Designing a minibinder against a fungal SRPBCC family protein

A protein surface that mixes greasy side chains, charges and exposed backbone poses a chemical problem: a partner must cover the nonpolar parts without stranding polar groups away from water. Here that surface spans helices, strands and loops of an SRPBCC family protein from leotiomyceta, and the partner is a helical minibinder of 74 residues. All structures and binding outcomes here come from a model, not from measurement.

Target sequence: MAVVKVYQYTGTVHAPIGEVWALLSAFGSPKLWIPDCILTTVEGFGIGSTRTIAFGANPNIMIRETLHSFDVPKYSVRLHVDRDDLPGVDSYATFFLKQISRHETEMTWIGESSIPDEEGRANLRVWLERTYSGFERRLNRLLAH

Starting binder: MDIGKLTDKQKIKLARALFEYFEKNGDPESVGLAMAIADAIFLGKLDIPDEELRKKAEKILDEFYDNADEILSQ

The two are predicted to dock like this:
Amino acid sequence: MAVVKVYQYTGTVHAPIGEVWALLSAFGSPKLWIPDCILTTVEGFGIGSTRTIAFGANPNIMIRETLHSFDVPKYSVRLHVDRDDLPGVDSYATFFLKQISRHETEMTWIGESSIPDEEGRANLRVWLERTYSGFERRLNRLLAH
Amino acid sequence: MDIGKLTDKQKIKLARALFEYFEKNGDPESVGLAMAIADAIFLGKLDIPDEELRKKAEKILDEFYDNADEILSQ
Repeated sequence: MAVVKVYQYTGTVHAPIGEVWALLSAFGSPKLWIPDCILTTVEGFGIGSTRTIAFGANPNIMIRETLHSFDVPKYSVRLHVDRDDLPGVDSYATFFLKQISRHETEMTWIGESSIPDEEGRANLRVWLERTYSGFERRLNRLLAH
Repeated sequence: MDIGKLTDKQKIKLARALFEYFEKNGDPESVGLAMAIADAIFLGKLDIPDEELRKKAEKILDEFYDNADEILSQ
């Protein structure tokens, strides 16, 4: 099953790129910036370490993310994503940041998946759109003046 | 400084200072170490299996907490 792009979100965080990078690359920080996240745990260190992100009700899901790779010059991290509601499906989340100005950071998130059917990909696309736009809103609440 | 009472904004400021420190000292292994030390700031746990790296990370974390008043005042 091939991994394909399902959704890409580009938004703006009204904060310096260094603050956005520090928060997003802090592997244990997701409870601060992921909407509906009720618990974050981390296991291991560096490439191959994992974090578990528990979401509250509607839907109540668990997501395990493995640090796959990063590219510091691009302010980028790629995560392998294993969702308990999508067994046997390989998914990836990648973000990268670009400085727009001293206090404006462009943030892009790309969701990829091996879901074999279009209905499944469409459902994931809806979830990703809600989730990634939620990152932008939450990060602006946390970091903007 | 009572590190158990840091607010989320204070933790973010410390994490920013931490990553800036590692950017200035820049080797590829430093990013993974910075991520792990940030976990101690946000989760209160430092899970590094390699004892030498863990001791290095603990020393860096202690230095950041010892200077937290100065870091947070910026």

Each variant is made from, and compared with, the working design, meaning the best so far. Changes are always in the binder and carry forward only when they improve the prediction.

What does D47G, which removes an acidic side chain from a loop, do?

Result: Predicted affinity is about the same, so Asp47 stays. Aspartate and glycine both just graze the target's Gly44 and Phe45, suggesting that this side chain contributes little. The binder's Phe42 also loses contact with target Leu23, at no evident cost.

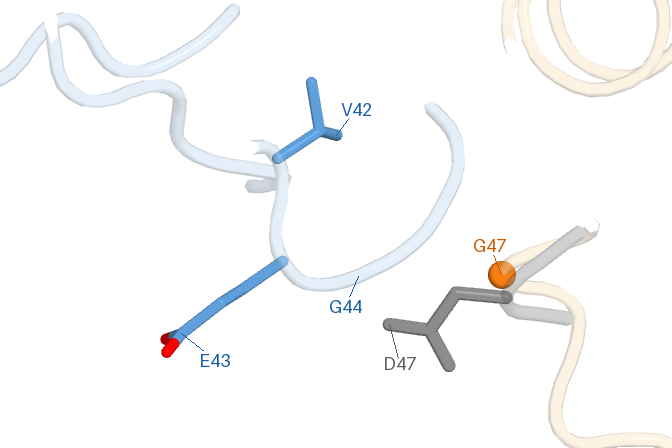
D47G beside target Val42, Glu43 and Gly44, with the old side chain gray, the new one orange and target residues blue. The close-ups each come from a single predicted structure, whose polar contacts are dashed; only those that persist from model to model count as bonds in the text.

How does V31R, which puts a long, charged side chain on helix 2, fare?

Result: The calculation has no real preference, and Val31 remains. Either residue rests against the target's Phe70 and Val72, so arginine's hydrocarbon stem can probably stand in for valine.

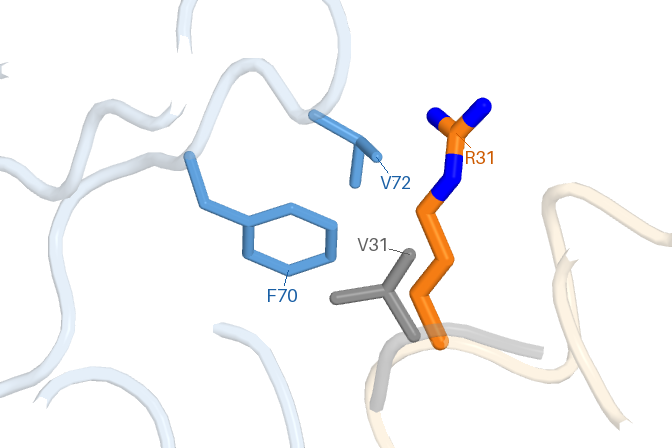
V31R with target Phe70 and Val72.

What happens when A38W and D39V are made together on helix 2?

Result: There is a large predicted loss, and the model cannot place the binder reliably. In the working design, Ala38 sits against target Ala26, while Asp39 hydrogen-bonds to the backbone of target Gly28 and touches Val42. Tryptophan may be too bulky, and valine's side chain cannot make that bond, but the two effects are not separated here.

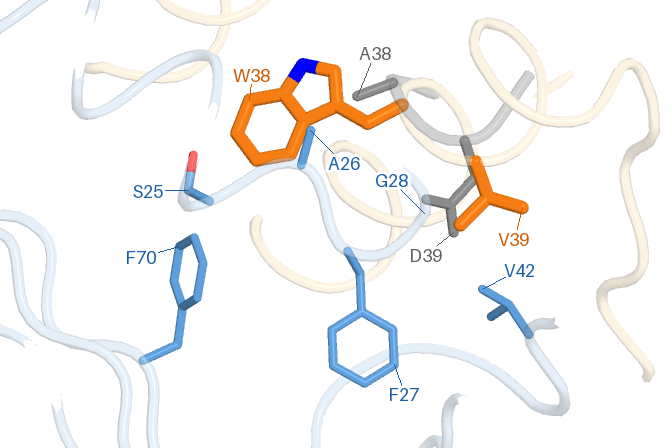
A38W and D39V with target Ser25, Ala26, Phe27, Gly28, Val42 and Phe70.

Does M35L, an exchange of nonpolar residues on helix 2, matter?

Result: Predicted affinity is far higher, and M35L enters the working design. Methionine lies against the target's Ser25 and Leu67, whereas leucine meets Phe70; the binder's Phe19 also loses its contact with Ser25. Shorter and less flexible, leucine may fit beside the aromatic ring while giving up less freedom of movement.

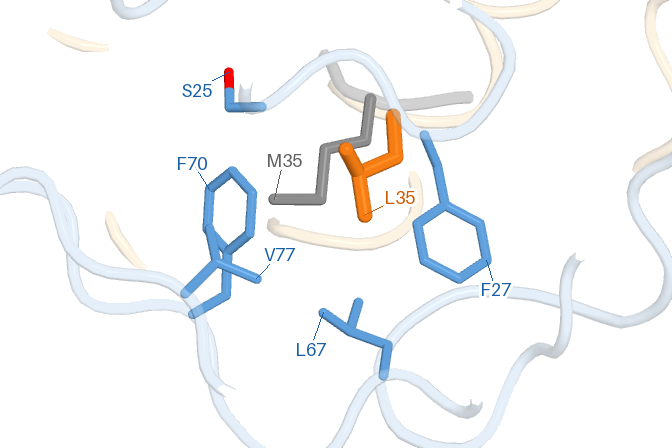
M35L among target Ser25, Phe27, Leu67, Phe70 and Val77.

What follows from F42D, an acid in place of a ring on helix 2?

Result: The variant is far less likely to bind, by the model, which finds no dependable arrangement for the complex. Phe42 nestles among the target's Leu23, Ala26, Ser29 and Leu32. Aspartate would cover less of this largely nonpolar patch, and burying its charge there is probably costly.

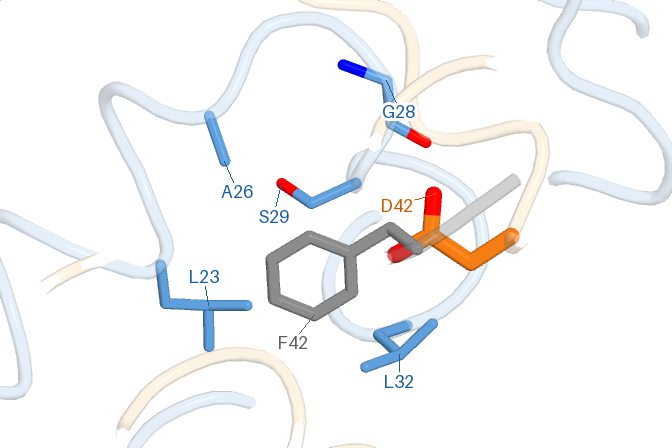
F42D laid onto the earlier design's pose, with target Leu23, Ala26, Gly28, Ser29 and Leu32.

How does the model respond to E23V on helix 1?

Result: The change is predicted to weaken binding. Glu23 only brushes target Val72, and valine makes no consistent contact, so the interface explains little. Valine's poorer suitability for helices could contribute.

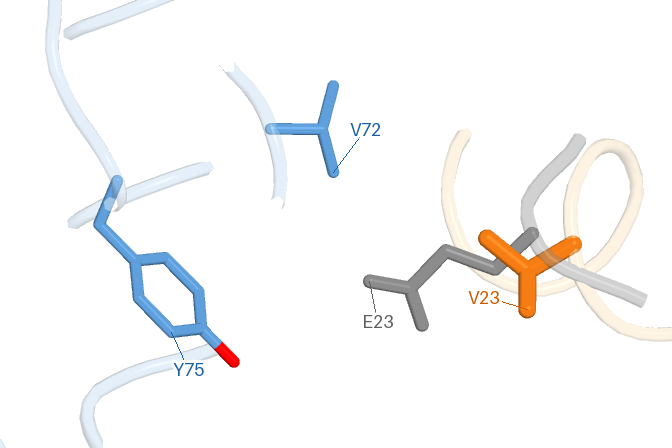
E23V near target Val72 and Tyr75.

What is the effect of D39Y, made alone on helix 2?

Result: It is strongly disfavored by the calculation, and the binder's position becomes uncertain. Aspartate's short side chain accepts a hydrogen bond from the backbone of target Gly28. Tyrosine is probably too long and bulky to do the same against this loop.

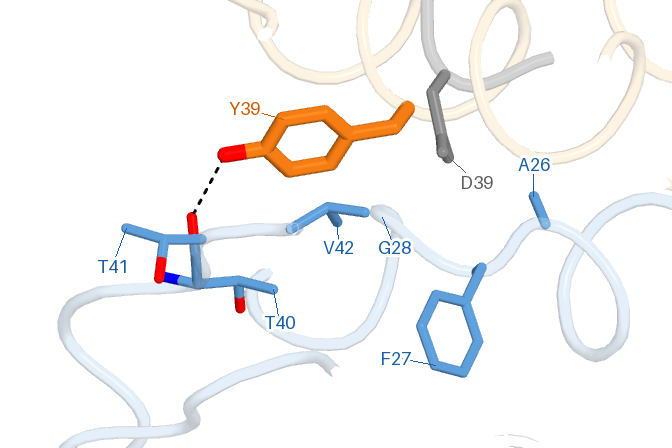
D39Y with target Ala26, Phe27, Gly28, Thr40, Thr41 and Val42.

What if A15M lengthens a side chain on helix 1?

Result: Predicted affinity is far lower, with no trustworthy model of the complex. Ala15 makes only glancing contact with target Ala22, but light contact need not mean spare room. Methionine may hold the two helices apart.

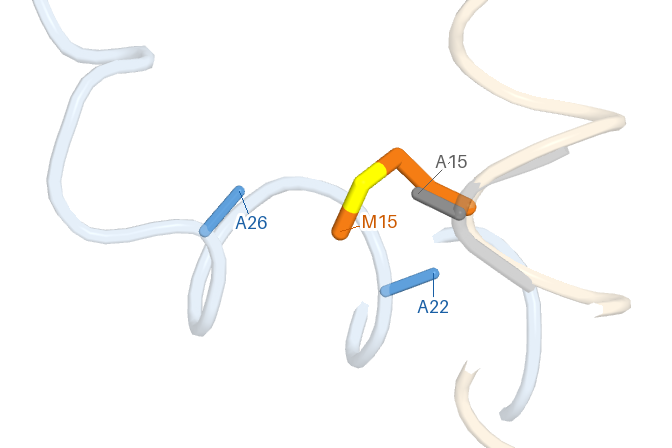
A15M beside target Ala22 and Ala26.

How do G32Y and L35F, two new aromatic rings on helix 2, fare?

Result: The pair brings a large predicted loss. Gly32 merely skims the target's Phe45 and Gly46, while Tyr32 presses against both, plus Ile47 and Phe70. Phe35 keeps leucine's contact with target Phe70 and adds Trp21 and Ser25. The binder's Asp39 also gains contact with target Phe27 and a hydrogen bond to its backbone. These added contacts do not explain the loss, though crowding is one possibility.

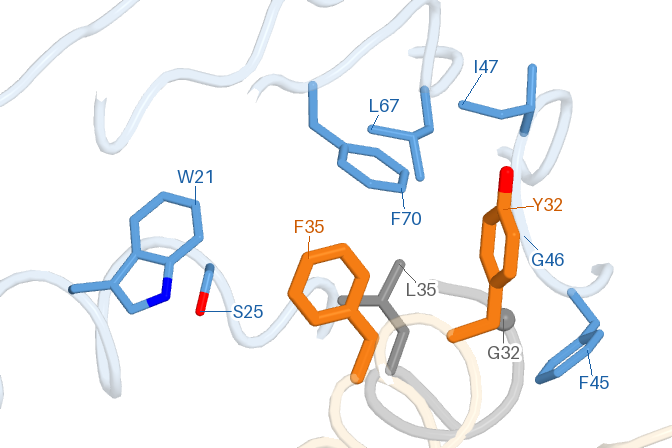
G32Y and L35F with target Trp21, Ser25, Phe45, Gly46, Ile47, Leu67 and Phe70.

What comes of A36S on helix 2 with I48V in the following loop?

Result: The pair is favored by the calculation, and both changes carry forward. Ala36 and Ile48 each lean on target Phe45; afterward, valine maintains that contact while serine touches only lightly. The binder's Asp39 regains contact with target Val42. The binder may settle more comfortably around Phe45, though neither change can be credited alone.

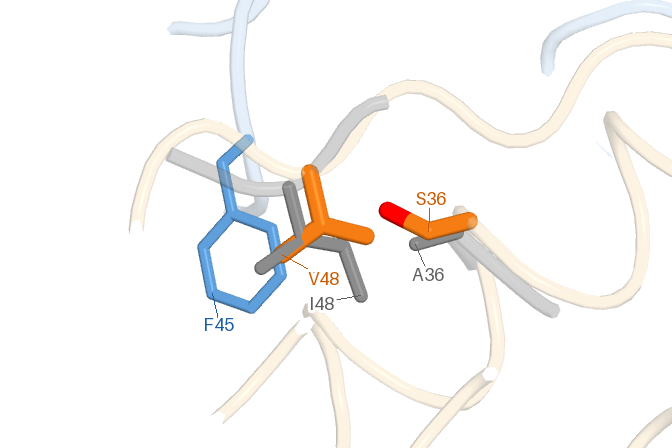
A36S and I48V around target Phe45.

What do G32D and L35D, two acids on helix 2, do?

Result: They are predicted to weaken binding greatly, and no reliable complex emerges. Gly32 lies near the target's Phe45 and Gly46, and Leu35 against its Phe70. Charges are probably ill suited to these aromatic surroundings and may also repel each other.

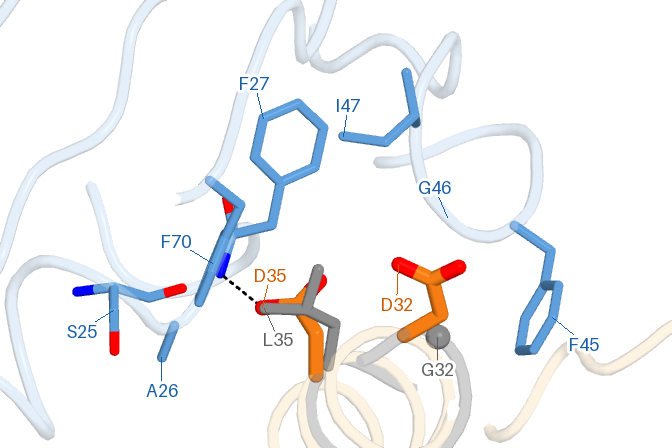
G32D and L35D with target Ser25, Ala26, Phe27, Phe45, Gly46, Ile47 and Phe70.

Does P49I, in the loop before helix 3, make a difference?

Result: By the model, this variant is much less likely to bind, and its placement is unresolved. Pro49 rests on target Phe45. Isoleucine is also nonpolar, so proline's shape or its restraint on the loop may be what counts.

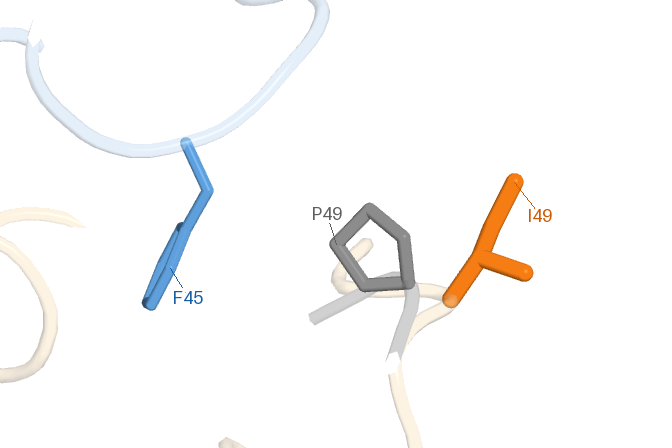
P49I beside target Phe45.

What about F19S on helix 1 together with D39F on helix 2?

Result: The predicted loss is large, with no convincing bound arrangement. Serine removes the ring that covers target Ala22, while phenylalanine replaces the aspartate that bonds to target Gly28 and touches Val42. The earlier D39Y result suggests that D39F could suffice, leaving the cost of F19S unknown.

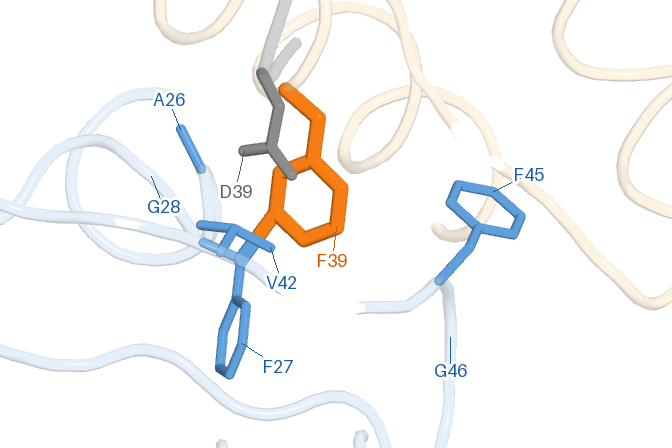
D39F with target Ala26, Phe27, Gly28, Val42, Phe45 and Gly46.

How does K9E on helix 1 combine with D39Q on helix 2?

Result: The calculation strongly disfavors the pair and cannot settle where the binder sits. Lys9 only grazes the target's Leu142 and His145. Glutamine can form hydrogen bonds, but it is longer than aspartate and neutral, so it may suit the backbone of target Gly28 poorly. The charge reversal at binder position 9 could also contribute.

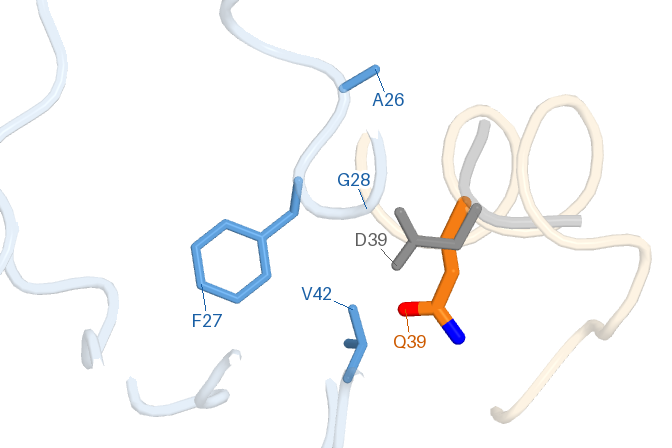
D39Q with target Ala26, Phe27, Gly28 and Val42.

What happens with G32M on helix 2 and V48R in the loop after it?

Result: Predicted affinity is much lower, and the bound geometry is uncertain. Both original residues border target Phe45, glycine lightly and valine closely. Methionine may crowd that spot, or arginine may bring charge where a nonpolar group fits better.

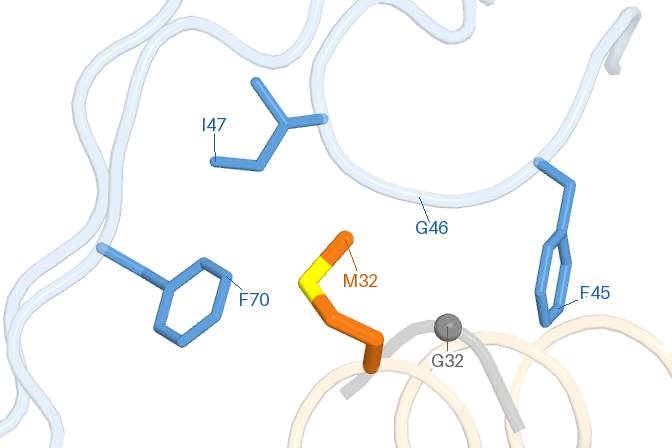
G32M with target Phe45, Gly46, Ile47 and Phe70.

What does L33S, a small polar residue on helix 2, bring?

Result: A large predicted loss follows, and the model no longer positions the binder with confidence. Leu33 is another neighbor of target Phe45. Serine would cover less of that ring and might also destabilize the helix.

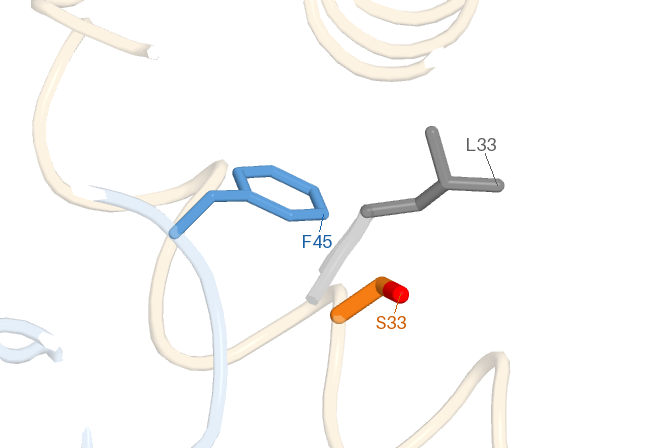
L33S next to target Phe45.

How does G26D, in the loop between helices 1 and 2, fare?

Result: It is a predicted gain and joins the working design. Glycine has no consistent target contact, and aspartate just reaches target Pro73. The binder's Phe19 regains target Ser25, while its Ile12, Glu23 and Leu43 lose contact with target Leu142, Val72 and Val42, respectively. These shifts offer no clear explanation; aspartate may steady the loop.

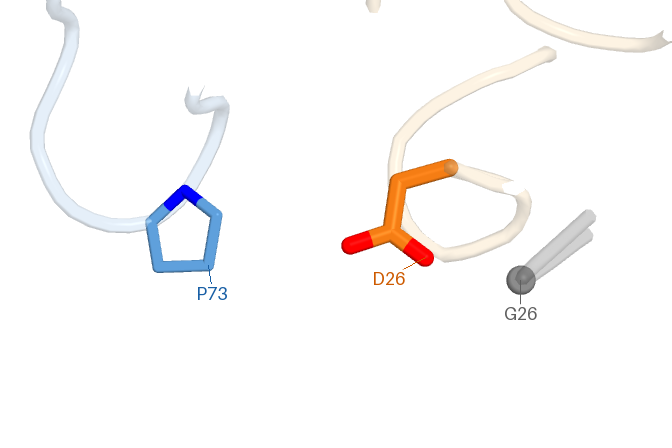
G26D near target Pro73, with the old binder laid onto the new pose.

The best design overall carries G26D, M35L, A36S and I48V. Its predicted affinity is far higher than the starting binder's, and its interface is modelled with confidence.

Final binder: MDIGKLTDKQKIKLARALFEYFEKNDDPESVGLALSIADAIFLGKLDVPDEELRKKAEKILDEFYDNADEILSQ

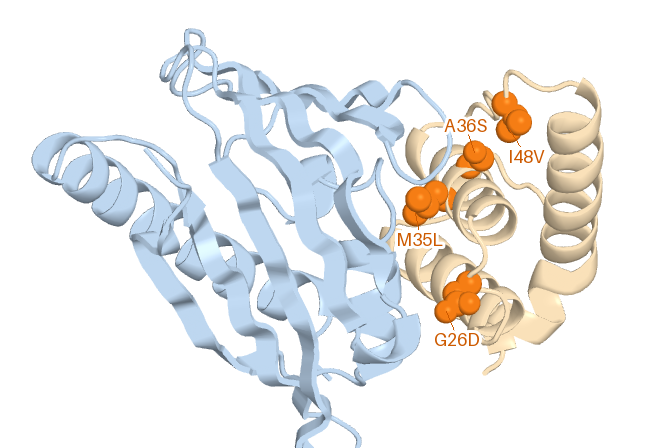
The whole final complex, with the target pale blue, the binder pale orange and side chains that differ from the start as orange spheres.

Against this target, the predictions favor closely fitted nonpolar contacts around a short polar anchor. On binder helix 2, that means aspartate at 39 for the target's Gly28 backbone, phenylalanine at 42 for its Leu23 and Leu32 patch, and leucine at 35 for its Phe70, which accepts either valine or arginine from position 31. Target Phe45 is best surrounded by nonpolar binder residues such as Leu33, Val48, Pro49 and Leu53. Helix 1 adds nonpolar contacts through Ile12 and Phe19 and a salt bridge from Arg16 to target Glu19, though none of these is tested alone.

The predictions disfavor replacing the binder's Asp39 or Pro49, and putting an acid at 42, serine at 33, valine at 23 or bulk at 15. Evidence from paired changes also argues, less directly, for keeping positions 32 and 38 small and 35 and 48 uncharged. Throughout, fit appears to count for more than added contact.